A nanobody against a Uma2 family endonuclease from Thermaceae

The target is a Uma2 family endonuclease from Thermaceae; the sequence shown may be a single domain of it. The binder is a nanobody, and residues in both proteins are numbered sequentially along the chains as given.

Target sequence: MAIRHRFSIEEFERLYQDVQNIELLEGEIYHMSPIGPKHNYRVMQLNHRLSQLFGERARVQVQGSIRLLDKSEPQPDFSLVKLPEEQYQSRLPQENDVILIIEVSDSTLAYDRDEKLPAYAEAGISEYWIVNLNEDVLEVYREPIGRNYRSRTLYRAGEPVEFMGERLEWW

Starting binder sequence: QVQLQESGGGLVQAGGSLRLSCAASGSTSSIIVMGWYRQAPGKQRELVAVIQDDDGNYADSVKGRFTISRDNAKNTVYLQMDSLRPEDTAVYYCNALADLGGVEFYWGQGTQVTVSS

The predicted pose of the binder on its target:
């Protein structure tokens, strides 16, 4: 019989530390689908652009874990985290270290909107982006309040987004 | 649903060997990972070994002595335990994670392994 148990981060790490393609959101384990070529290409492209624009002012963590509110350990496609990066040699970035989270979404769009967004908002992540590959749209969420964001702005392909004083070509 | 049936526990002298088996039934194609865990009296349940995509990973305390393997035809995972020590005494549990539209986890009932000096 399956029992719906809520995991602490400590318990999750103790029991499943060597298991790949899972993450913890608010005590529940989620299975992350393998990424395809289109998703991977966009991640490589954005990694290059983000590093060029922001590499002296933040550190770009690609598909690494972060630790939120002692109840979530997601693996976002991108976490822009505060310098100095040496502090992350001995611990995961936490909510106060995170400047921006980006998810690149294809088949995972509902998960990124319905499960990750509320967890990020409650943790006080000030800015969250969904790169919607299905519609070639960037969804920008700002101003967390509770389990939601006050602001949702859509950018179409060809419309750069402004972030930290730079214009980013996210498409 | 997934059910797990453990077998192979028992009493053995230090230096001896045991082989544990965990047979999975039900929605076995949905299983993401299987593994062996153990719990000694008064301690938390701890990882012994997991197998995912034919790759085994081991706790440091058992590396080189224990081997995890799988028989896909029988949906069975094995833990070969060699060079057993009294500190290996514990209840050993099989665990599976399965993606059934949401991640479900399943524990076996446990099998006692007792290593005497």
């Amino acid at each position: 019989m399956a029992i719906r148990h809520r995991f602490s981060i400590e318990e999750f790490e103790r029991l499943y530390q060597d298991v790949q393609n899972i993450e913890l959101l608010e005590g529940e384990i989620y299975h992350m689908s393998p990424i395809g070529p289109k998703h991977n290409y966009r991640v490589m492209q954005l990694n290059h652009r983000l590093s060029q624009l922001f590499g002296e002012r933040a550190r770009v963590q690609v598909q690494g874990s972060i630790r939120l509110l002692d109840k979530s350990e997601p693996q976002p496609d991108f976490s822009l985290v505060k310098l100095p990066e040496e502090q992350y040699q001995s611990r995961l970035p936490q909510e106060n270290d995170v400047i921006l989270i980006i998810e690149v979404s294809d088949s995972t769009l509902a998960y990124d909107r319905d499960e990750k967004l509320p967890a990020y908002a409650e943790a006080g992540i000030s800015e969250y982006w969904i790169v919607n590959l299905n519609e070639d749209v960037l969804e920008v969420y700002r101003e967390p309040i509770g389990r939601n964001y006050r602001s949702r702005t859509l950018y179409r392909a060809g419309e750069p987004v402004e972030f930290m004083g730079e214009r980013l070509e996210w498409w | 649903q997934v059910q797990l049936q453990e077998s192979g526990g028992g009493l053995v002298q230090a230096g001896g060997s045991l082989r544990l088996s965990c047979a999975a039934s039900g929605s076995t194609s949905s299983i993401i990972v299987m593994g062996w865990y153990r719990q000694a009296p008064g301690k938390q349940r701890e990882l012994v070994a997991v197998i995912q995509d034919d790759d085994g990973n081991y706790a440091d305390s058992v590396k080189g002595r224990f081997t995890i393997s799988r028989d896909n035809a029988k949906n069975t995972v094995y833990l070969q335990m060699d060079s057993l020590r009294p500190e290996d005494t514990a209840v050993y549990y099989c665990n599976a994670l399965a993606d059934l539209g949401g991640v479900e986890f399943y524990w076996g009932q446990g099998t006692q392994v007792t290593v005497s000096s």

Everything reported here is an in silico prediction: structures and binding outcomes alike were computed by a model, not measured.

It seems that the p.Val33Ala + p.Asn95Gly + p.Leu97Phe + p.Phe105Met variant would bind the target far less strongly than the parent, here the starting design. In the parent, Val33 in CDR1 packed against the target's Val19. In CDR3, Asn95 hydrogen-bonded to the target's Tyr16, Leu97 lay against the same tyrosine, and Phe105 packed on Ile3, His5 and Phe7. The model could not place the variant's replacements reliably. Glycine has no side chain with which to replace asparagine's hydrogen bond, which may have contributed, but the four effects cannot be separated. The parent was kept.

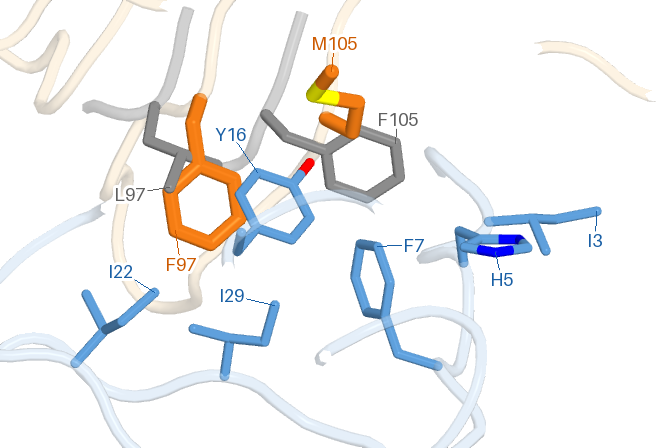
Close-up of p.Leu97Phe and p.Phe105Met near the target's Ile3, His5, Phe7, Tyr16, Ile22 and Ile29, with the old side chains in gray, the new ones in orange and the target's residues in blue. The close-ups each come from a single predicted structure, whose polar contacts are dashed; some don't hold up in repeat predictions, and the text doesn't count them.

p.Val103Phe, within the binding region of the binder, was predicted to strongly disfavor binding to the target. Val103 sits in CDR3, and in the parent it packed against the target's Ile29, Tyr30 and His31. With phenylalanine there, the model settled on no dependable arrangement. The ring is hydrophobic like valine but much larger, so it was possibly too bulky for the space. The substitution was dropped.

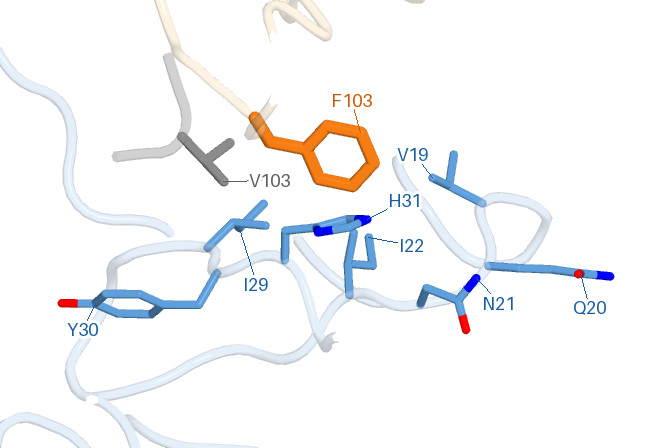
Close-up of p.Val103Phe near the target's Val19, Gln20, Asn21, Ile22, Ile29, Tyr30 and His31.

Applied to this binder, p.Val50Asn + p.Leu97Ile + p.Asp99Phe + p.Val103Ala was predicted to be highly detrimental to binding the target. Val50, in CDR2, had only grazed the target's Asp18. The three CDR3 residues did more: Leu97 packed on Tyr16, Asp99 hydrogen-bonded to and packed on His31, and Val103 covered Ile29, Tyr30 and His31. None of the new side chains was placed with confidence. Phenylalanine's side chain cannot take over aspartate's hydrogen bond to His31, a likely part of the loss, though no single substitution can be blamed. The parent stayed unchanged.

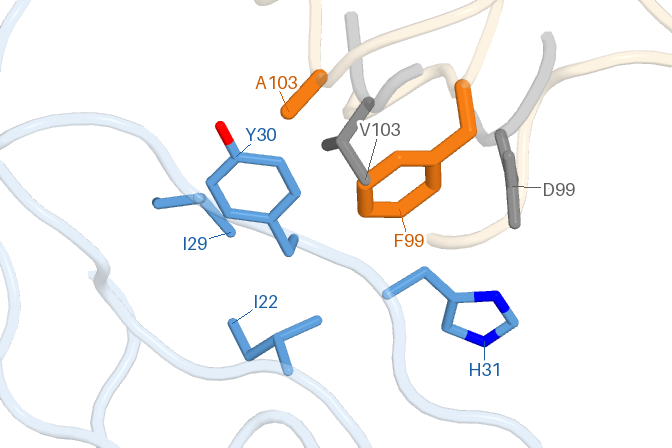
Close-up of p.Asp99Phe and p.Val103Ala near the target's Ile22, Ile29, Tyr30 and His31.

For this binder, p.Asp55Glu was predicted to help binding. Residue 55 lies in CDR2, and neither the aspartate nor the glutamate that replaced it kept a steady contact with the target. The two side chains carry the same negative charge, and glutamate is slightly longer. The contacts therefore do not explain the gain. Glu55 was carried forward into a new parent.

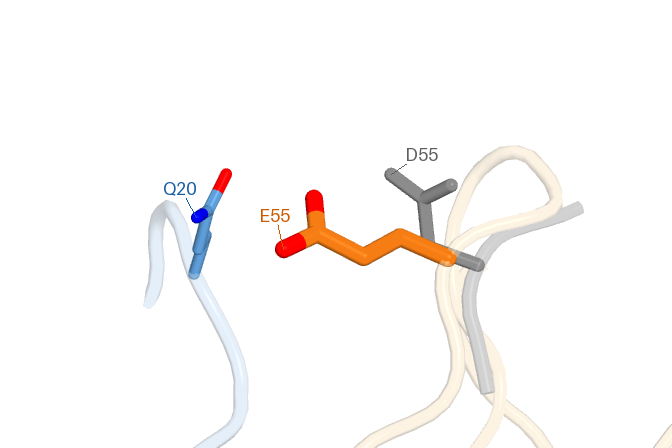
Close-up of p.Asp55Glu near the target's Gln20.

With p.Asn57Lys + p.Asn95Arg + p.Val103Asp + p.Phe105Leu, the binder was predicted to bind the target much less tightly. In the parent, Asn57 of CDR2 packed on the target's Asp18, and Asn95 of CDR3 hydrogen-bonded to Tyr16. Val103 packed on Ile29, Tyr30 and His31, and Phe105 on His5 and Phe7. No trustworthy placement emerged for the replacements. Aspartate at 103 would put a charge where valine had met the hydrophobic Ile29, a plausible source of trouble, but the set was tested only as a whole. It was not carried forward.

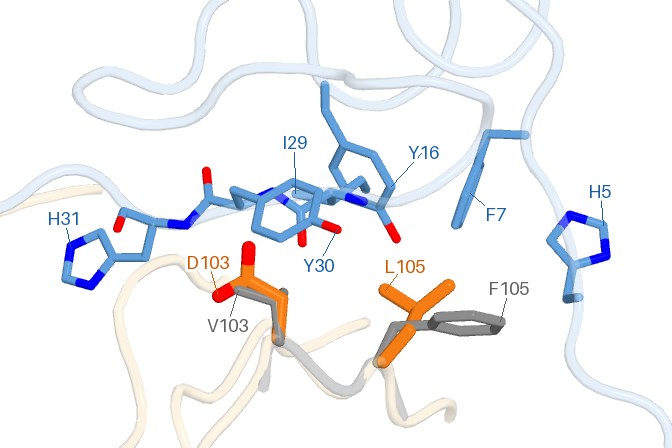
Close-up of p.Val103Asp and p.Phe105Leu, with the variant laid onto the earlier design's pose, near the target's His5, Phe7, Tyr16, Ile29, Tyr30 and His31.

Following p.Val50Gln, predicted binding to the target was enhanced. Val50 in CDR2 had made only a light touch on the target's Asp18. Gln50 reached a little further, lightly meeting Leu15, Asp18 and Val19, while the neighboring Asn57 lost its packing on Asp18. A longer, polar side chain may suit this mixed stretch better than valine, although contacts this slight make the explanation tentative. Gln50 joined Glu55 in the new parent.

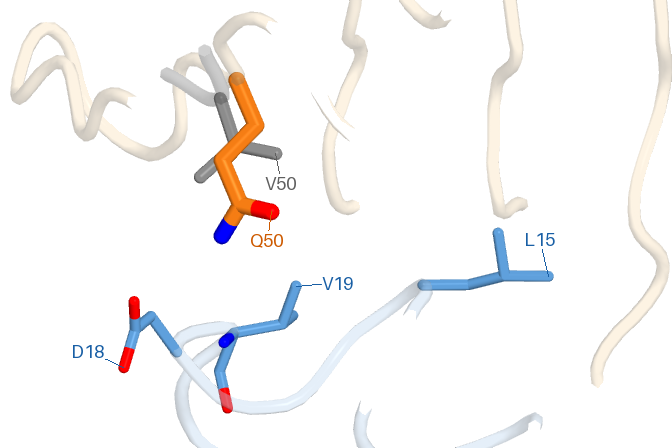
Close-up of p.Val50Gln near the target's Leu15, Asp18 and Val19.

It seems that the p.Thr28Val + p.Gln50Val + p.Asn57Gly + p.Glu104Gln variant would bind the target far less strongly than the parent. Thr28, in CDR1, had no steady contact before or after. In CDR2, Gln50 had brushed Leu15, Asp18 and Val19 of the target, and Asn57 had brushed Asp18; in CDR3, Glu104 had brushed Arg4. All of these touches disappeared. Valine is shorter than glutamine and glycine has no side chain, so CDR2 probably lost reach toward the target, but the share of each substitution is unknown. The parent was retained.

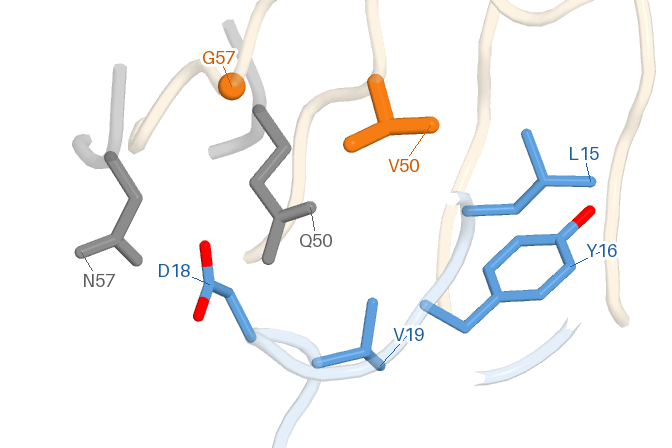
Close-up of p.Gln50Val and p.Asn57Gly near the target's Leu15, Tyr16, Asp18 and Val19.

p.Ile32Ser, within the binding region of the binder, was predicted to strongly disfavor binding to the target. Ile32 belongs to CDR1 and packed against the target's His31 in the parent. The serine variant was not given a reliable position. Serine is small and polar, so it probably offers too little hydrophobic surface to replace isoleucine here. Ile32 was kept.

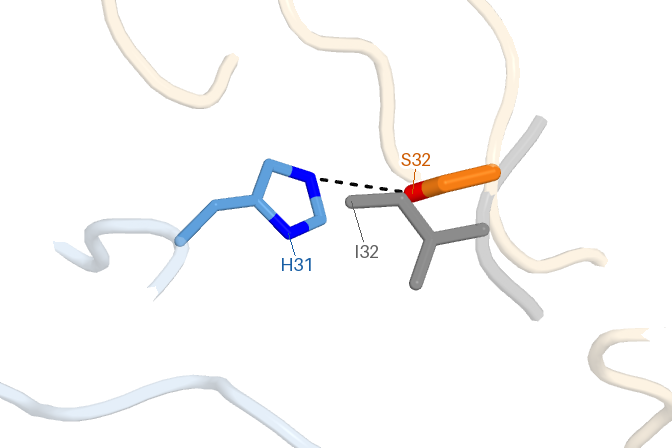
Close-up of p.Ile32Ser near the target's His31.

Applied to this binder, p.Leu97Tyr was predicted to be highly detrimental to binding the target. Leu97, in CDR3, packed on the target's Tyr16. An aromatic partner for that tyrosine might look attractive, yet the model found no convincing placement for it. Tyrosine is considerably larger than leucine and may not have fitted the space available. The parent went on with Leu97.

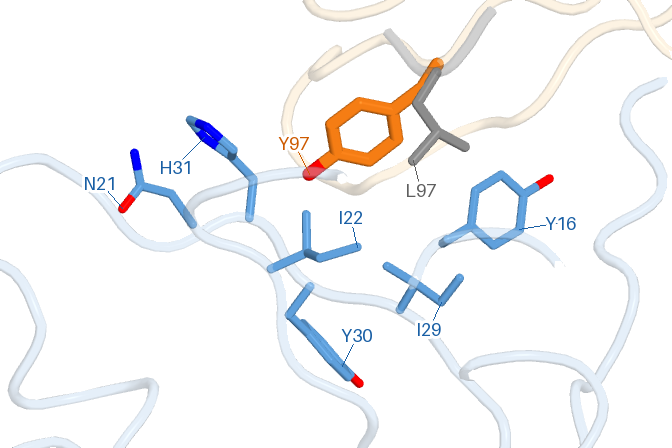
Close-up of p.Leu97Tyr near the target's Tyr16, Asn21, Ile22, Ile29, Tyr30 and His31.

For this binder, p.Ile32Glu + p.Leu97Phe + p.Asp99Asn + p.Glu104Asp was predicted to hinder binding severely. The parent's Ile32 packed on the target's His31, Leu97 on Tyr16, and Asp99 both hydrogen-bonded to and packed on His31, while Glu104 only skimmed Arg4. The variant's contacts could not be resolved. Glutamate at 32 gives up isoleucine's hydrophobic surface, which may have hurt, though the combination hides individual effects. None of the four was adopted.

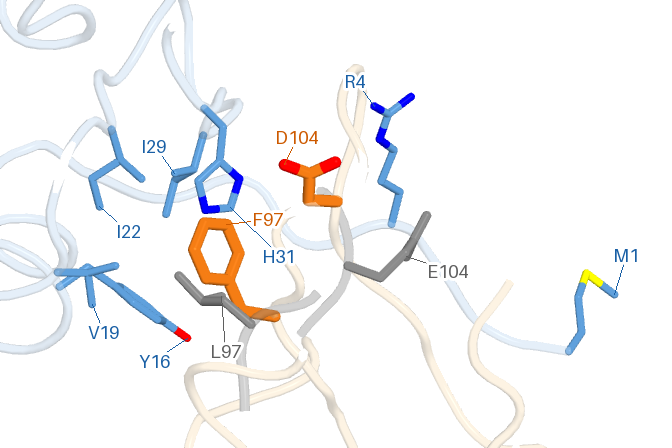
Close-up of p.Leu97Phe and p.Glu104Asp near the target's Met1, Arg4, Tyr16, Val19, Ile22, Ile29 and His31.

With p.Gln52Lys, the binder was predicted to bind the target much less tightly. Gln52, in CDR2, packed on the target's Val19 and Gln20, and its side chain hydrogen-bonded to the backbone of Gln20. Lysine was not placed with any certainty. A charged lysine is probably a poor stand-in for glutamine's neutral amide at this spot. Gln52 remained in the parent.

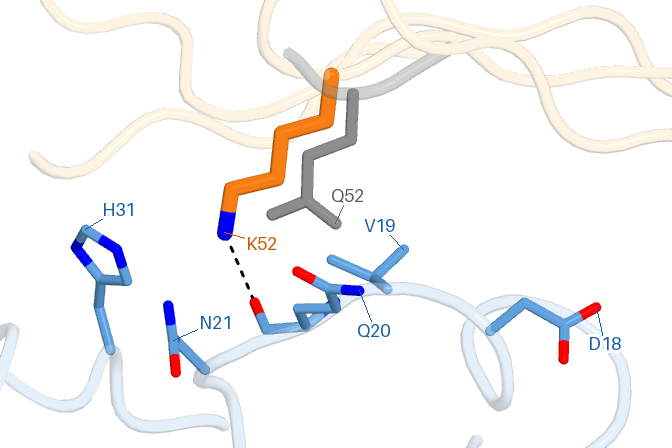
Close-up of p.Gln52Lys near the target's Asp18, Val19, Gln20, Asn21 and His31.

Following p.Val33Ala + p.Asp99Glu + p.Glu104Gln + p.Phe105Gly, predicted binding to the target was enhanced. Ala33 still packed on the target's Val19, and Glu99 kept the hydrogen bond to His31 without the packing. Gln104 packed on Arg4, which Glu104 had only grazed, and its side chain hydrogen-bonded to the backbone of His5. Gly105 gave up Phe105's packing on His5 and Phe7, leaving faint touches on Phe7 and Tyr16. Elsewhere, Gln50 now packed on Val19 and Leu97 on Ile22, while Val103 lost His31. The new contacts of Gln104 may have offset the lost phenylalanine, but the gain belongs to the set. All four were carried forward.

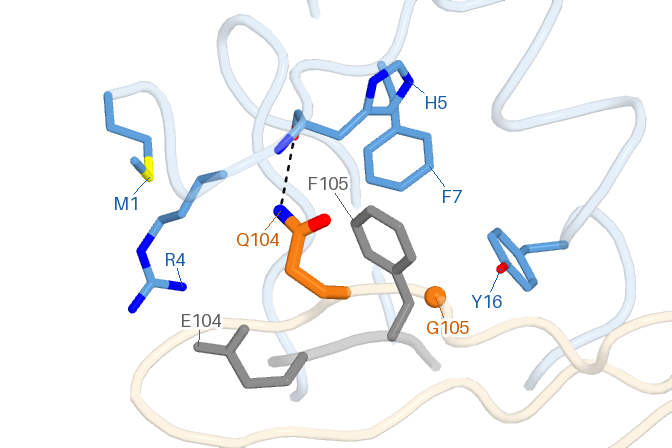
Close-up of p.Glu104Gln and p.Phe105Gly near the target's Met1, Arg4, His5, Phe7 and Tyr16.

It seems that the p.Gly102Tyr variant would bind the target about as strongly as the parent. Gly102, in CDR3, had barely met the target's Arg4, whereas Tyr102 packed on it. In exchange, Gln104 lost both its packing on Arg4 and its hydrogen bond to the backbone of His5. The larger side chain may simply have traded one set of contacts for another. The parent kept Gly102.

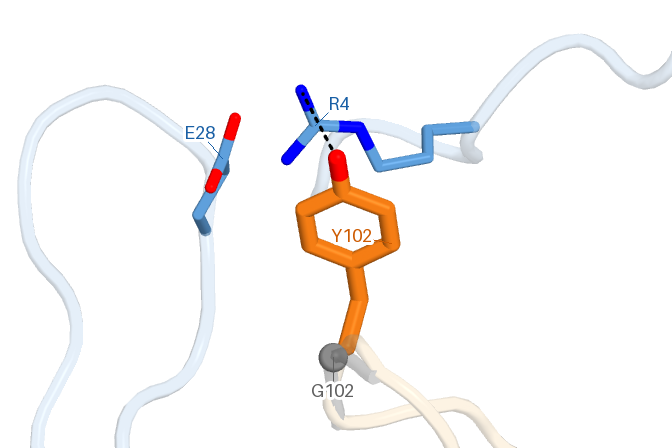
Close-up of p.Gly102Tyr near the target's Arg4 and Glu28.

p.Asn95Ser + p.Leu97Gly + p.Leu100Gln + p.Val103Leu, within the binding region of the binder, was predicted to strongly disfavor binding to the target. All four lie in CDR3. Asn95 had hydrogen-bonded to the target's Tyr16, Leu97 had packed on Tyr16 and Ile22, and Val103 on Ile29 and Tyr30; Leu100 had no steady contact. The variant's interface could not be modelled dependably. Glycine at 97 removes a hydrophobic side chain from the interface, a probable cost, but the substitutions were not tested apart here. The parent stood.

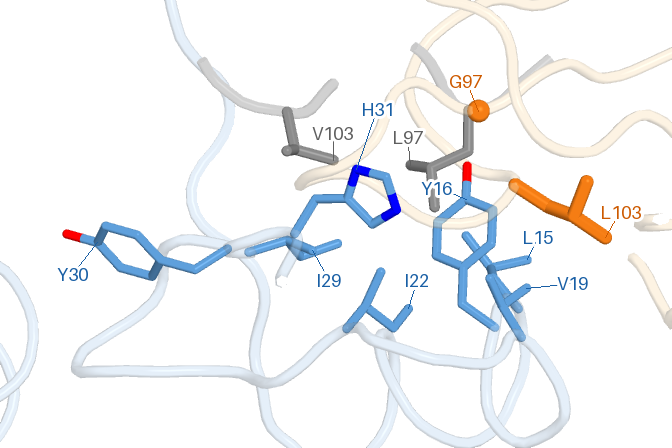
Close-up of p.Leu97Gly and p.Val103Leu, with the variant laid onto the earlier design's pose, near the target's Leu15, Tyr16, Val19, Ile22, Ile29, Tyr30 and His31.

Applied to this binder, p.Leu100Phe + p.Gly101Lys + p.Gly102Tyr + p.Gln104Tyr was predicted to be detrimental to binding the target. Residue 100 made no steady contact in either form. Gly101 had formed a hydrogen bond from its backbone to the target's Arg4, and Lys101 did not. Tyr102 packed on Arg4, Glu28 and Tyr30; Tyr104 packed on Arg4 but lost Gln104's hydrogen bond to the backbone of His5. Leu97 exchanged Ile22 for Val19, Glu99 gained packing on His31, and Val103 gained a backbone-to-backbone hydrogen bond with Ile29. The added aromatic packing perhaps did not repay the lost hydrogen bonds. The set was set aside.

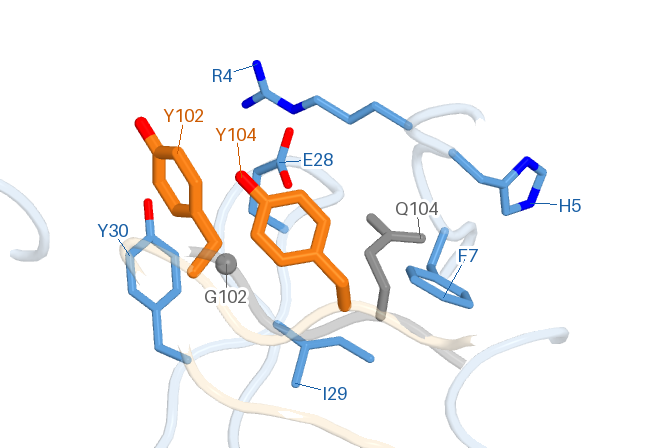
Close-up of p.Gly102Tyr and p.Gln104Tyr near the target's Arg4, His5, Phe7, Glu28, Ile29 and Tyr30.

For this binder, p.Ile32Ser, now tested on the newer parent, was predicted to hinder binding severely. This time the serine was placed: it packed on the target's His31, as Ile32 had, and also hydrogen-bonded to it. Val103 gained packing on His31, but Gln104 lost its hydrogen bond to the backbone of His5. Serine's smaller hydrophobic surface may again have counted against it, although the contacts do not account for so large a drop. Ile32 stayed.

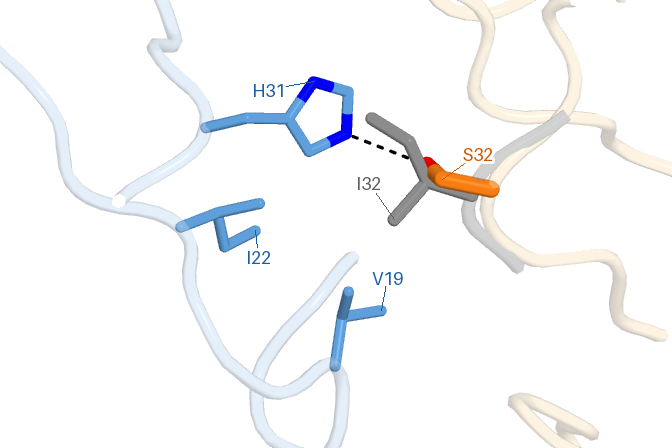
Close-up of p.Ile32Ser near the target's Val19, Ile22 and His31.

With p.Val103Leu, the binder was predicted to bind the target less tightly. Val103 packed on the target's Ile29 and Tyr30; Leu103 packed on both and on Ile22 and His31 as well. Leu97, however, lost its packing on Ile22. The larger leucine may have displaced its neighbor, so that wider contact at one position brought no net benefit. Val103 was retained.

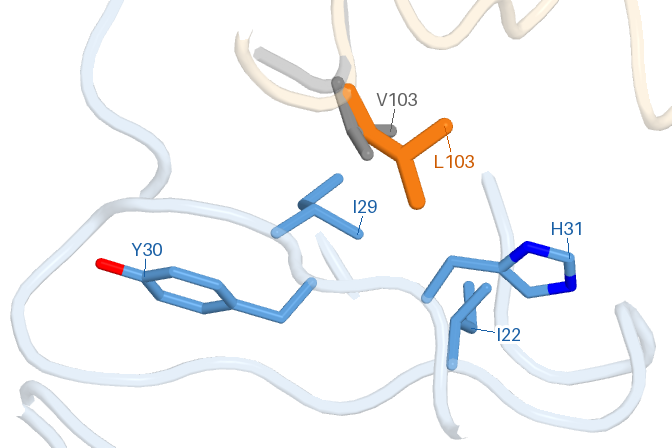
Close-up of p.Val103Leu near the target's Ile22, Ile29, Tyr30 and His31.

Following p.Gln50Tyr + p.Asn57Arg + p.Leu100Glu + p.Gln104Tyr, predicted binding to the target was greatly reduced. Gln50 had hydrogen-bonded to the backbone of the target's Leu15 and packed on Val19; Tyr50 instead hydrogen-bonded to the backbone of Asp18 and Val19 and packed on both. Arg57 touched Asp18 and Gln20 only lightly, where Asn57 had packed on Asp18. Residue 100 again made no steady contact. Tyr104 hydrogen-bonded to and packed on Arg4 but lost the link to the backbone of His5, while Glu99 and Val103 gained packing on His31. The contacts do not explain so large a loss; the bulk of the new side chains may have carried a cost. The parent was left as it was.

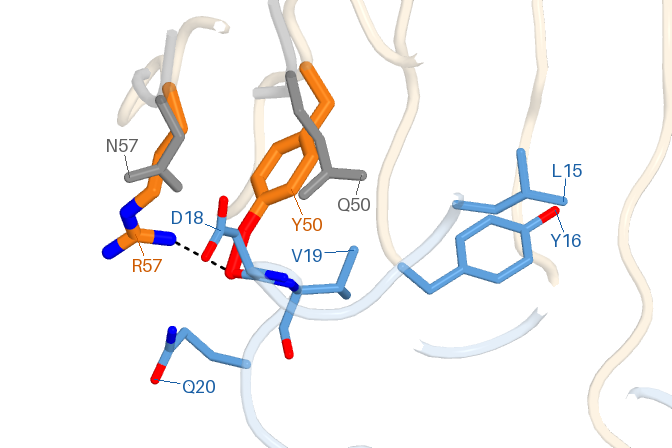
Close-up of p.Gln50Tyr and p.Asn57Arg near the target's Leu15, Tyr16, Asp18, Val19 and Gln20.

The best design overall was therefore the parent carrying p.Val33Ala + p.Val50Gln + p.Asp55Glu + p.Asp99Glu + p.Glu104Gln + p.Phe105Gly, predicted to bind far more strongly than the starting design.

Final binder sequence: QVQLQESGGGLVQAGGSLRLSCAASGSTSSIIAMGWYRQAPGKQRELVAQIQDDEGNYADSVKGRFTISRDNAKNTVYLQMDSLRPEDTAVYYCNALAELGGVQGYWGQGTQVTVSS

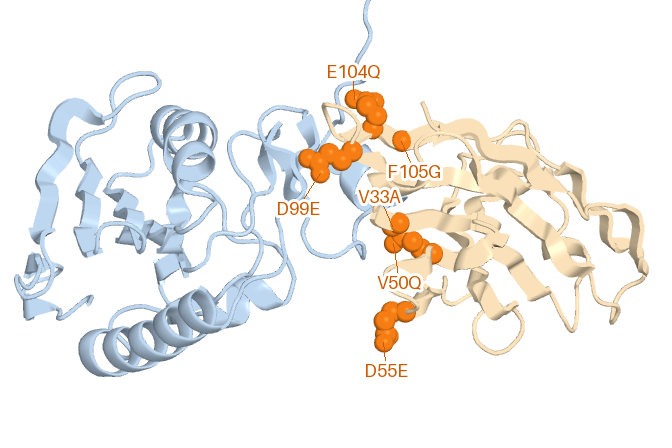
The whole final complex, with the target in pale blue, the binder in pale orange and the side chains that differ from the start shown as orange spheres.

What this target wants from a binder, as far as the predictions show, is a close fit of modest side chains. They favor isoleucine at 32, facing the target's His31; serine fared much worse in both parents. They favor valine at 103, against Ile29 and Tyr30, since leucine and especially phenylalanine weakened predicted binding when tested alone. Leucine at 97, against Tyr16 and Ile22, was clearly preferred to tyrosine.

Polar side chains matter around these hydrophobic ones. Glutamine at 52 should be kept for the backbone of Gln20, and lysine avoided. Glutamine at 50 improved on valine. Asparagine at 95, which hydrogen-bonds to Tyr16, and at 57, beside Asp18, is best left alone, though their replacements were tested only within losing sets. An acidic residue at 99 maintains the hydrogen bond to His31; glutamate was accepted there as part of a favorable set. That same set supports alanine at 33, glutamine at 104 and glycine at 105, without showing which of them helped. Glutamate at 55 was favored for reasons the contacts do not reveal.

The main things to avoid are extra bulk at 97 and 103, loss of hydrophobic surface at 32, and the assumption that more contacts mean better binding. Tyrosine at 102 gained packing without any predicted benefit, and several variants with new contacts were predicted to bind less well.